# Tuning an antibody Fv against a Sphingomonas I78 protein

Our target is a peptidase inhibitor I78 family protein from Sphingomonas: MMRLVTLLPLAFAAAACTPVDQAPPDAATPPSGAQCDATDVRALLGRMADAATVEEARTRAGARTVRQYVTGSALTMDFRPDRLNIETASDGTIVKVSCG

We start from this antibody Fv: VH: QVQLVQSGAEVKKPGSSVKVSCKASGGTFSLYRISWVRQAPGQGLEWMGWIFPSYGRTNYAQKFQGRVIITADESSNTAYMELNSLKSEDTAVYYCAKHGITVANPNDVTLNNFFDIWGQGTMVTVSS VL: DIVLTQTPLSLPVSLGDQASISCRSSQSLQLSSGENYLHWYLQKPGQSPKLLIYKASNRFSGVPDRFSGSGSGTDFTLKISRVEAEDLGVYFCSQGLFGKPITFGAGTKLELK

Folding the sequences together gives this model.
Amino acid sequence: MMRLVTLLPLAFAAAACTPVDQAPPDAATPPSGAQCDATDVRALLGRMADAATVEEARTRAGARTVRQYVTGSALTMDFRPDRLNIETASDGTIVKVSCG
Amino acid sequence: QVQLVQSGAEVKKPGSSVKVSCKASGGTFSLYRISWVRQAPGQGLEWMGWIFPSYGRTNYAQKFQGRVIITADESSNTAYMELNSLKSEDTAVYYCAKHGITVANPNDVTLNNFFDIWGQGTMVTVSS
Amino acid sequence: DIVLTQTPLSLPVSLGDQASISCRSSQSLQLSSGENYLHWYLQKPGQSPKLLIYKASNRFSGVPDRFSGSGSGTDFTLKISRVEAEDLGVYFCSQGLFGKPITFGAGTKLELK
């Protein structure tokens, strides 16, 4: 009984400051300046590149963004240290992962 | 060191089935892709299919579709190939083989379709 | 399926000779990256195949430097600069393009004259 009263005013105070209506991206999005590391993504090689697997790959790599492409695609020559690259075969199988 | 050790030779009658095992030791079995390749006496190599043991995903060569079943058991680090409705033409040595992973640097990893480790082979003879 | 044609099918040699084996593919094995997905194996008598060369020109770990691979697109060559007795056996080329069935050449038997 006495524990419920103290929580309600704080919930209103938190909601009063421009409530964050978006999920905090920092739980799944690395800080600015982080570098991509594909070491742990190798466990996902051979999986289908569905949306959940691609997001898992991004999170494991600590990458901010993902570039997904099919084998043989022409790619831009830019290097982005926080980007995970995922190459798929024509059947959607993840065959290569890299950072850049 | 990764090793693949296969079950022993088998003699089978036409119309029966065979199941060959391939036990991996060393390395991390959940990262492997395992193919099965056969070689009839005096003949070349013929790819049959592959499996990703960690989630059971398979791909079969068209010739074997409907007759071959490739499975794996992660708890025993073992892949299996079962070939059904055996014919005398299925007399061959059956190999399991591990797909190679190449690392250009720690941040560039490729799962290839070449075989860096092979089992010792299992002779399957189909005769009446 | 991608067809690989090896020539010759039999290659008699003397020890110390240079040997050259050709593999031709029915389709290009070269990707826009410049990589060629053609591989070479040696099967010694009574043994499993062993990887020699991957991606056209890369020697696998422990493979002597007398083995070299070259070529691109549809035409590939394996060379042995000085044949030793341990090099005798059957050489297979194989293609490993992603998303396609894996295929092999018919083999080239390297044997003493």
């Amino acid at each position: 009984m006495m524990r419920l009263v103290t929580l309600l005013p704080l919930a209103f105070a938190a909601a009063a400051c421009t409530p964050v209506d978006q999920a905090p991206p920092d739980a799944a999005t690395p800080p600015s300046g982080a570098q991509c590391d594909a070491t742990d993504v190798r466990a996902l090689l051979g999986r289908m590149a569905d949306a959940a697997t691609v997001e898992e790959a991004r999170t494991r790599a600590g990458a901010r963004t993902v570039r997904q492409y099919v084998t043989g695609s022409a790619l831009t020559m830019d290097f982005r240290p926080d980007r995970l690259n995922i190459e798929t075969a024509s059947d959607g199988t993840i065959v290569k992962v890299s950072c850049g | 060191q990764v090793q693949l050790v296969q079950s022993g030779a088998e003699v089978k009658k036409p119309g029966s089935s065979v199941k060959v095992s391939c036990k991996a030791s060393g390395g991390t079995f959940s990262l492997y892709r395992i193919s099965w390749v056969r070689q009839a006496p005096g003949q070349g190599l013929e790819w049959m299919g592959w499996i990703f043991p960690s989630y059971g995903r398979t791909n079969y060569a068209q010739k074997f579709q409907g007759r071959v079943i490739i499975t794996a058991d992660e708890s025993s680090n073992t892949a299996y190939m079962e070939l059904n409705s055996l014919k005398s033409e299925d007399t061959a040595v059956y190999y399991c083989a591990k797909h190679g992973i190449t690392v250009a640097n720690p941040n560039d990893v490729t799962l290839n379709n070449f075989f860096d480790i092979w089992g010792q082979g299992t002779m399957v003879t189909v005769s009446s | 399926d991608i067809v690989l044609t090896q020539t010759p099918l039999s290659l008699p040699v003397s020890l110390g000779d240079q040997a050259s084996i050709s593999c031709r593919s029915s389709q290009s094995l070269q990707l826009s990256s410049g990589e060629n997905y053609l591989h070479w194996y040696l099967q010694k008598p009574g043994q499993s195949p062993k990887l020699l060369i991957y991606k056209a020109s890369n020697r696998f770990s422990g493979v002597p430097d007398r083995f070299s691979g070259s070529g691109s697109g549809t035409d590939f060559t394996l060379k042995i600069s000085r044949v030793e007795a341990e090099d005798l056996g059957v050489y297979f080329c194989s293609q490993g393009l992603f998303g396609k069935p894996i295929t092999f050449g018919a083999g080239t038997k390297l044997e003493l004259k």

Residues are numbered sequentially along each chain, with no antibody numbering scheme. Those marked VH or VL belong to the binder, and all others to the target. None of these binders has been made or assayed; both structures and binding effects are predictions.

The site comprises a helical stretch around Arg42, the loop from Leu45 to Met48, a strand from Thr93 to Cys99, and a patch around Thr71. In the starting model, CDR-H3 runs along the strand, with VH Asn107, VH Val109 and VH Leu111 pairing backbone to backbone with Cys99, Val97 and Val95. CDR-H2 covers the loop, and VL rests against Thr71.

Each variant is compared with the parent, meaning the best design so far.

## 1. VH Tyr32→Glu/Pro106→Gln

This variant is a better predicted binder than the starting design. Position 32, in CDR-H1, has no steady target contact with either side chain, and position 106, in CDR-H3, only grazes Asp37, Ala38 and Thr39 before and after.

The gains appear elsewhere: VH Ile101 now packs against Arg42, VH Asp108 against Lys96, and VH Val109 against Thr39. Removing a proline may let the loop settle, but we cannot divide the credit between the mutations. Both go forward.

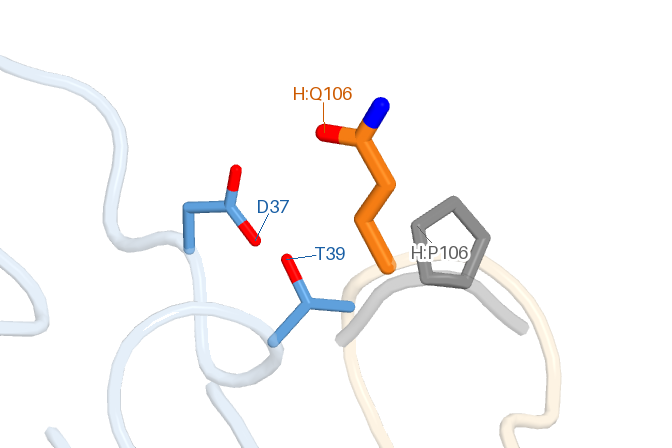
VH Pro106→Gln beside Asp37 and Thr39, with the old side chain in gray, the new one in orange and target residues in blue. In every panel, a dashed line is a polar contact in that particular model; the text counts only contacts that most of the models share.

## 2. VH Asn107→Ser/VL Tyr37→Asn

Here we get a far poorer predicted binder. VH Asn107 packs on Cys99 and pairs with its backbone, whereas serine only brushes the strand. VL Tyr37 loses its faint touch on Lys96, and the salt bridge from VL Glu35 to that lysine goes too, as does packing on Thr39 and Thr71. Either mutation could be responsible, and we keep neither.

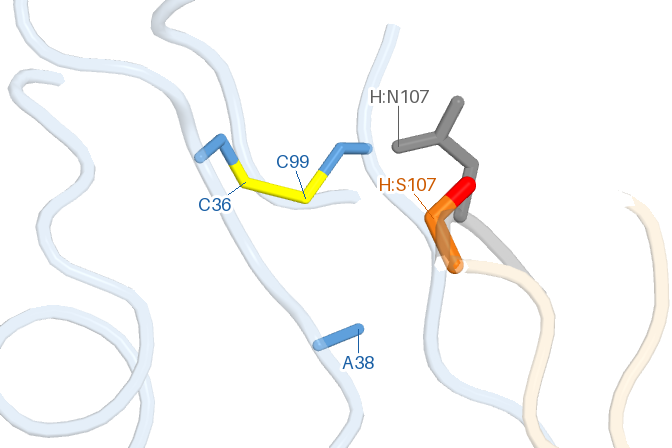
VH Asn107→Ser with Cys36, Ala38 and Cys99.

## 3. VH Gly100→Asp

The mutation is expected to reduce affinity. Neither residue makes steady contact with the target, so the effect is probably indirect: glycine permits backbone shapes that aspartate disfavors. Some new packing appears, but VH Val109 loses Thr39, and both VH Asp108 and VL Glu35 let go of Lys96. Glycine stays.

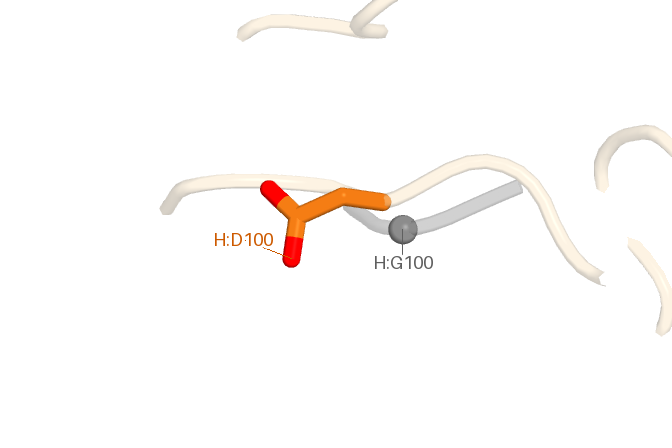
VH Gly100→Asp, with no target residue near enough to draw.

## 4. VH Phe52→Arg

This change is predicted to boost binding. In CDR-H2, phenylalanine simply packs on Gly46. Arginine keeps that contact and hydrogen-bonds to the backbone of Ala43 and Leu45, where the helix gives way to the loop. Exposed carbonyls are natural partners for a guanidinium group, which probably outweighs the like charge of nearby Arg47.

The neighbors rearrange as well. VH Arg57 gives up its polar contacts with Gly46, Asp91 and Thr93, while VH Arg33 takes over at Thr93 and VH Tyr55 packs on Met48. This is our new parent.

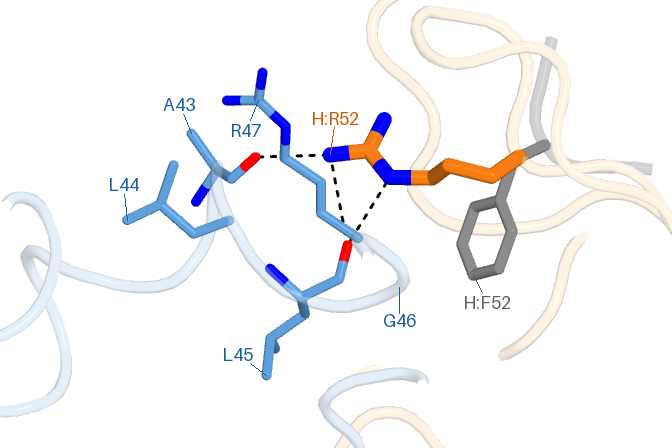
VH Phe52→Arg with the target segment from Ala43 to Arg47.

## 5. VH Arg52→Phe/VL Phe98→Ile

Together, these mutations are predicted to diminish binding. Restoring phenylalanine removes the hydrogen bonds to Ala43 and Leu45, although VH Arg57 recovers its salt bridge with Asp91. In CDR-L3, isoleucine keeps the packing on Thr71 and Val95 and adds Ala89.

Given the previous variant, losing the arginine is the likelier cause, though the VL change is not tested alone. The parent stands.

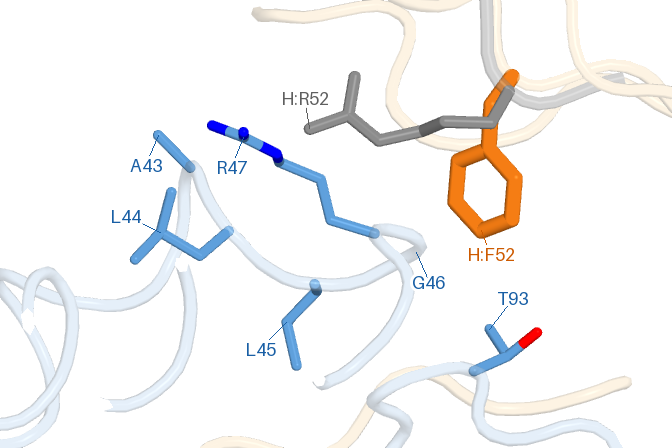
VH Arg52→Phe with Ala43 through Arg47, and Thr93.

## 6. VH Thr110→Val/VL Leu31→Val

This variant scores far below the parent. VH Val110 packs on Lys96 much as threonine does, but lacks the hydroxyl. In CDR-L1, the shorter VL Val31 no longer reaches Thr71. That lost packing is a plausible cost, but we cannot separate it from the change in VH. Both are dropped.

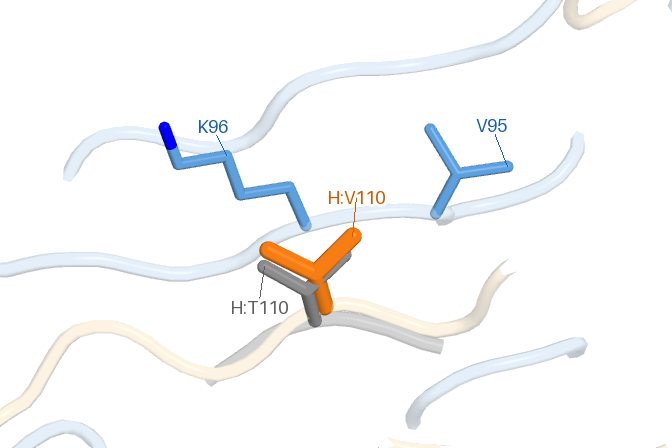
VH Thr110→Val next to Val95 and Lys96.

## 7. VH Val103→Arg/Leu111→Val

We expect a much weaker binder from this pair, and the complex cannot be modelled with confidence. In the parent, VH Val103 just skims Thr39, while VH Leu111 packs on Leu45 and Val95 and pairs with the Val95 backbone. Valine might underfill that hydrophobic spot, or arginine might be repelled by Arg42. Neither is kept.

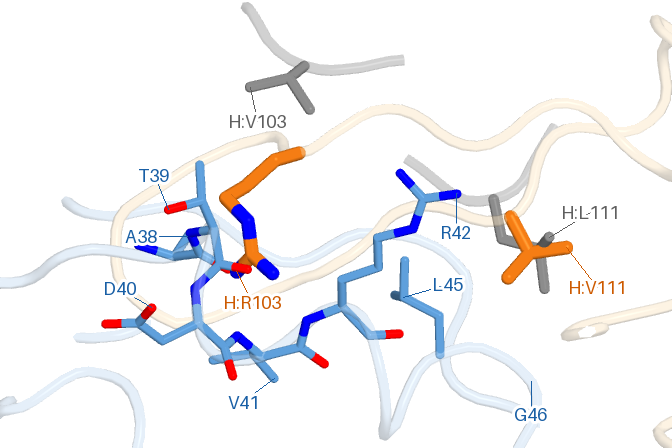
VH Val103→Arg/Leu111→Val overlaid on the parent's pose, with Thr39, Arg42 and Leu45 among the residues drawn.

## 8. VH Arg33→Gln

The variant scores about level with the parent. Glutamine gives up the hydrogen bond to Thr93 and only brushes Gly46, and the parent's salt bridge between VH Glu32 and Arg42 disappears. In exchange, VH Tyr55 and VH Arg57 hydrogen-bond to the backbone of Ala43 and Gly46, respectively. The trade seems to even out, and we retain arginine.

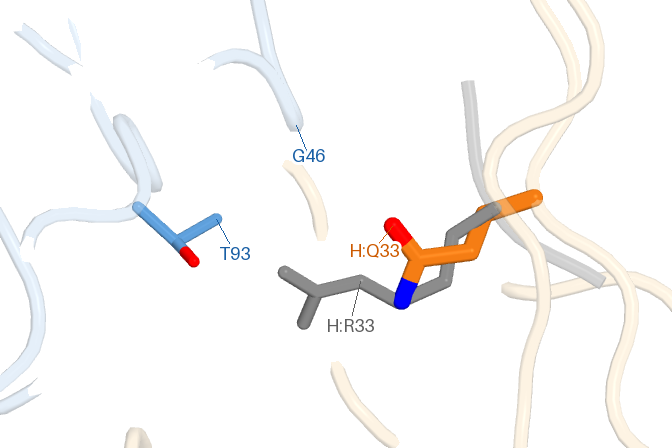
VH Arg33→Gln with Gly46 and Thr93.

## 9. VH Asn107→Phe

Phenylalanine here is expected to reduce affinity sharply. Yet the packing on Cys99 and the backbone pairing both survive, so the contacts do not explain the drop. With the earlier serine variant in mind, we might infer that the size and polarity of asparagine matter at this end of the strand. It stays.

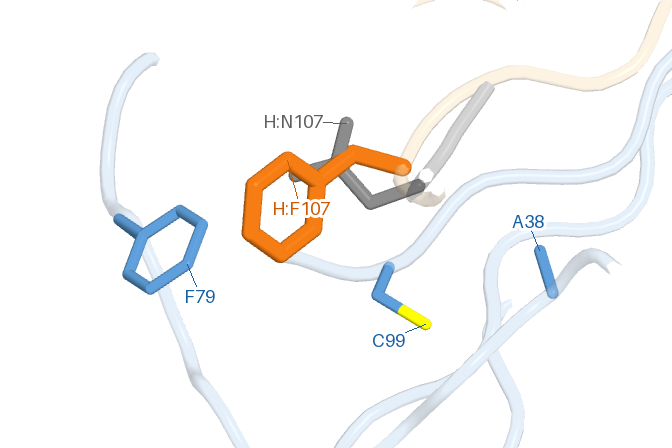
VH Asn107→Phe among Ala38, Phe79 and Cys99.

## 10. VH Thr110→Trp

The result is a far poorer predicted binder, with no reliable placement on the target. Threonine packs against Lys96 from between the residues that pair with Val97 and Val95. A small, polar, β-branched residue suits an extended strand, and a bulky indole may not fit there. We keep threonine.

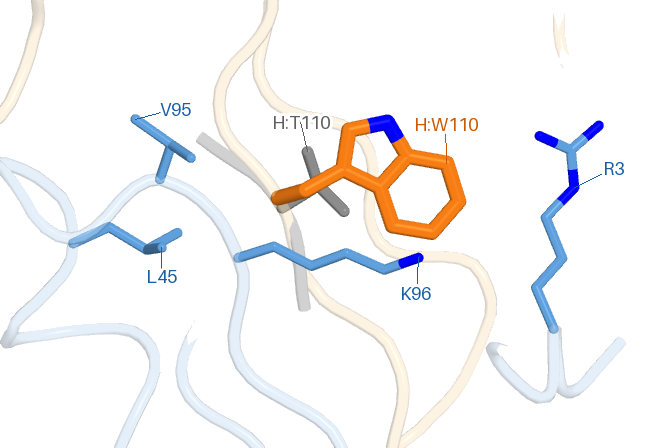
VH Thr110→Trp with Arg3, Leu45, Val95 and Lys96.

## 11. VH Gln106→His

Predicted binding is essentially unchanged. Glutamine only grazes Asp37, Ala38 and Thr39, and histidine has no steady contact at all. This side chain apparently contributes little directly, and glutamine remains.

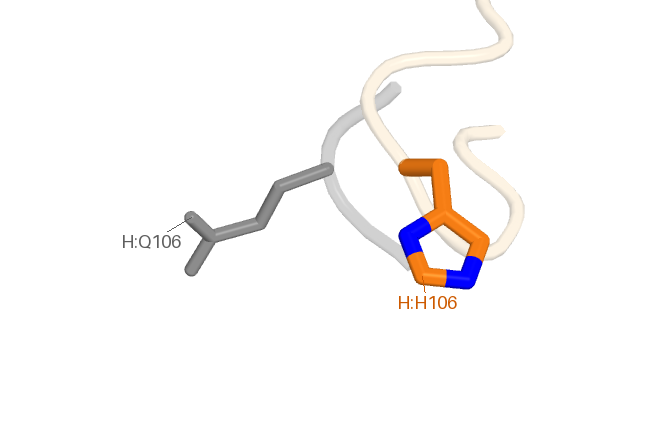
VH Gln106→His, with the parent overlaid on the variant's pose and no target residue close enough to draw.

## 12. VH Val109→Arg

This variant is expected to be a much weaker binder, and its binding pose is uncertain. Valine packs among Ala38, Thr39 and Val97 while pairing with the Val97 backbone. Arginine would bring a long, charged side chain into that largely nonpolar space, near Arg42, which probably explains the loss. It is discarded.

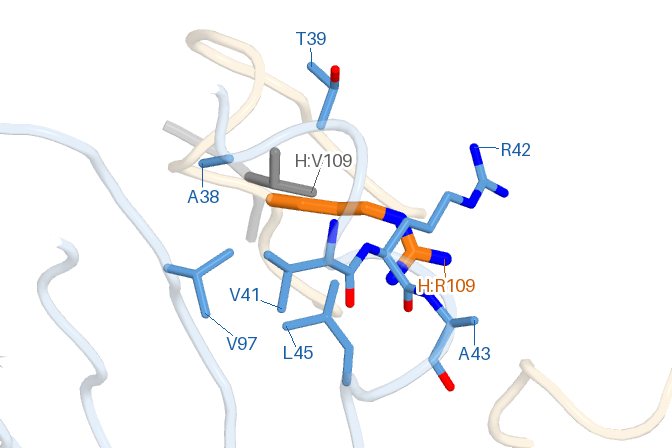
VH Val109→Arg overlaid on the parent's pose, with Ala38, Thr39, Arg42 and Val97 among the residues drawn.

## 13. VH Ile101→Arg

The mutation is predicted to diminish binding severely, and again no dependable pose emerges. Isoleucine packs against Arg42, whose long aliphatic stem can offer a nonpolar surface. Substituting arginine would set like charges side by side, a likely penalty. Isoleucine stays.

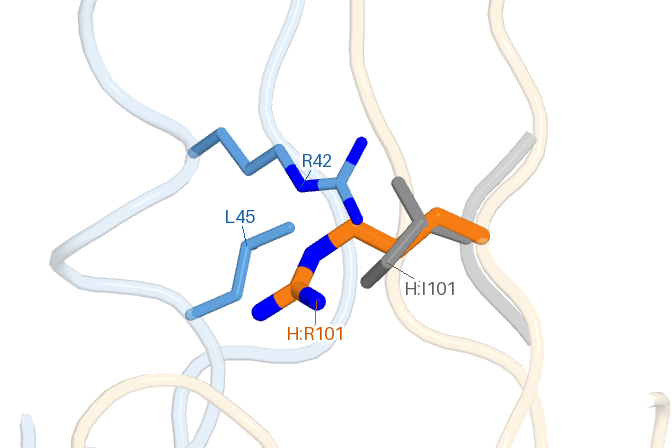
VH Ile101→Arg overlaid on the parent's pose, beside Arg42 and Leu45.

## 14. VH Asp108→Thr

Threonine is expected to enhance affinity. Aspartate packs on Lys96 but forms no salt bridge with it. Threonine packs on both Lys96 and Ser98, and next door VH Asn107 gains a hydrogen bond to the Ala38 backbone. Threonine favors strand conformations, so it may hold this stretch of CDR-H3 more neatly against the target. The variant becomes the parent.

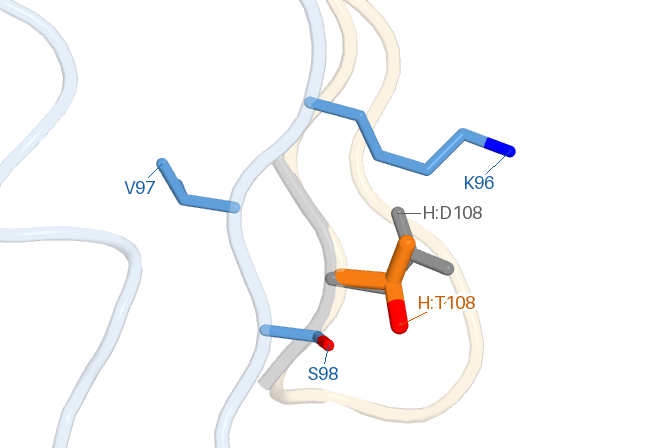
VH Asp108→Thr against Lys96, Val97 and Ser98.

## 15. VL Leu31→Phe

This one scores well below the parent, by a large margin. The ring still packs on Thr71, but contacts shift across VH: packing on Thr93 and Leu45 appears, while VH Tyr55 loses Met48 and VH Asn107 loses its bond to Ala38. The larger residue may nudge the whole Fv, although these changes hardly account for so steep a fall. We keep leucine.

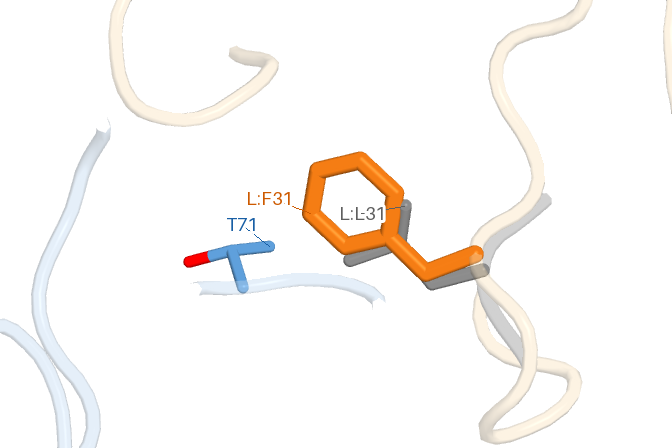
VL Leu31→Phe beside Thr71.

## 16. VH Ile101→His/Leu111→Tyr

The pair gives a much poorer predicted binder, for which no trustworthy complex is obtained. Both mutations replace aliphatic side chains with polar rings, one facing Arg42 and the other Leu45 and Val95. Rigid rings may fit these surfaces badly, though we cannot say which matters more. Neither goes forward.

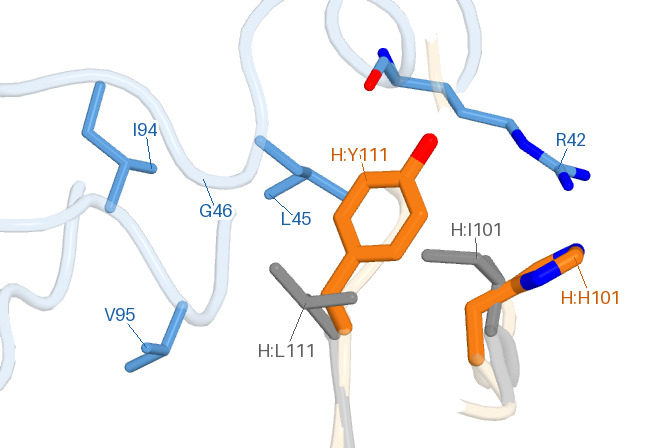
VH Ile101→His/Leu111→Tyr overlaid on the parent's pose, with Arg42, Leu45, Gly46, Ile94 and Val95.

## 17. VH Val109→Leu

Leucine leaves predicted affinity about where it is. It preserves the backbone pairing with Val97 and the packing on Ala38 and Thr39, while trading side-chain contact with Val97 for Arg42. Elsewhere, packing on Leu45 grows, and VL Gly99 loses its hydrogen bond to Ser90. The position seems to tolerate a slightly larger aliphatic residue, but with no gain, valine remains.

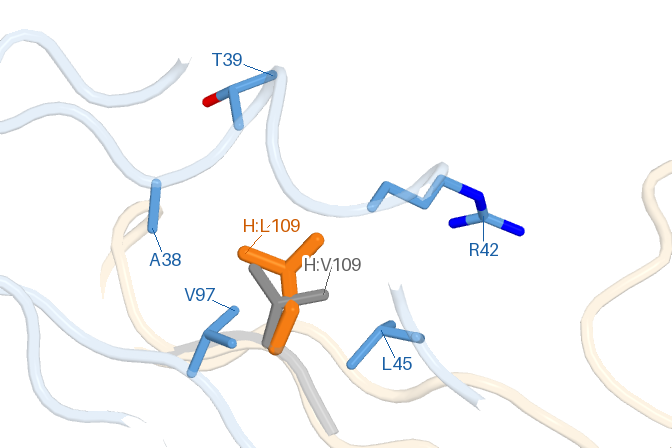
VH Val109→Leu with Ala38, Thr39, Arg42, Leu45 and Val97.

## What this target wants from a binder

The best design overall is variant 14: VH: QVQLVQSGAEVKKPGSSVKVSCKASGGTFSLERISWVRQAPGQGLEWMGWIRPSYGRTNYAQKFQGRVIITADESSNTAYMELNSLKSEDTAVYYCAKHGITVANQNTVTLNNFFDIWGQGTMVTVSS VL: DIVLTQTPLSLPVSLGDQASISCRSSQSLQLSSGENYLHWYLQKPGQSPKLLIYKASNRFSGVPDRFSGSGSGTDFTLKISRVEAEDLGVYFCSQGLFGKPITFGAGTKLELK

It carries VH Tyr32→Glu/Phe52→Arg/Pro106→Gln/Asp108→Thr. It is expected to be a far stronger binder than the starting design, and its interface is modelled with confidence.

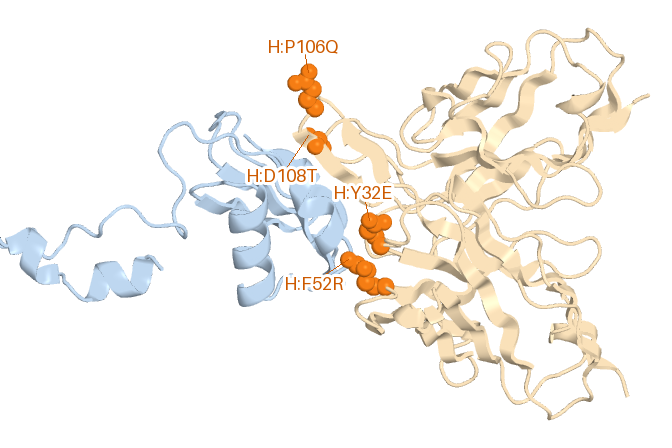
The whole final complex, with the target in pale blue, the binder in pale orange, and side chains that differ from the start as orange spheres.

The predictions favor a CDR-H3 that pairs with the target's strand at Val95 and Val97. Along it, they favor asparagine at VH 107, threonine at VH 108 and VH 110, and valine or leucine at VH 109. Aliphatic VH Leu111 covers Leu45 and Val95, though it is only ever changed alongside another residue. VH Ile101 lies against Arg42, and glycine is preferred to aspartate at VH 100.

Around that core, the models favor arginine at VH 52 to hydrogen-bond with the backbone of Ala43 and Leu45. VL Leu31 and VL Phe98 pack on Thr71, while VH Glu32 and VL Glu35 form salt bridges with Arg42 and Lys96. There is some latitude at VH 33 and VH 106.

What the predictions disfavor is arginine at VH 101 or VH 109, close to Arg42, and bulky aromatics at VH 107, VH 110 or VL 31. In these models, the strand and its flanking helix prefer compact, uncharged side chains, with charges placed where they have a partner.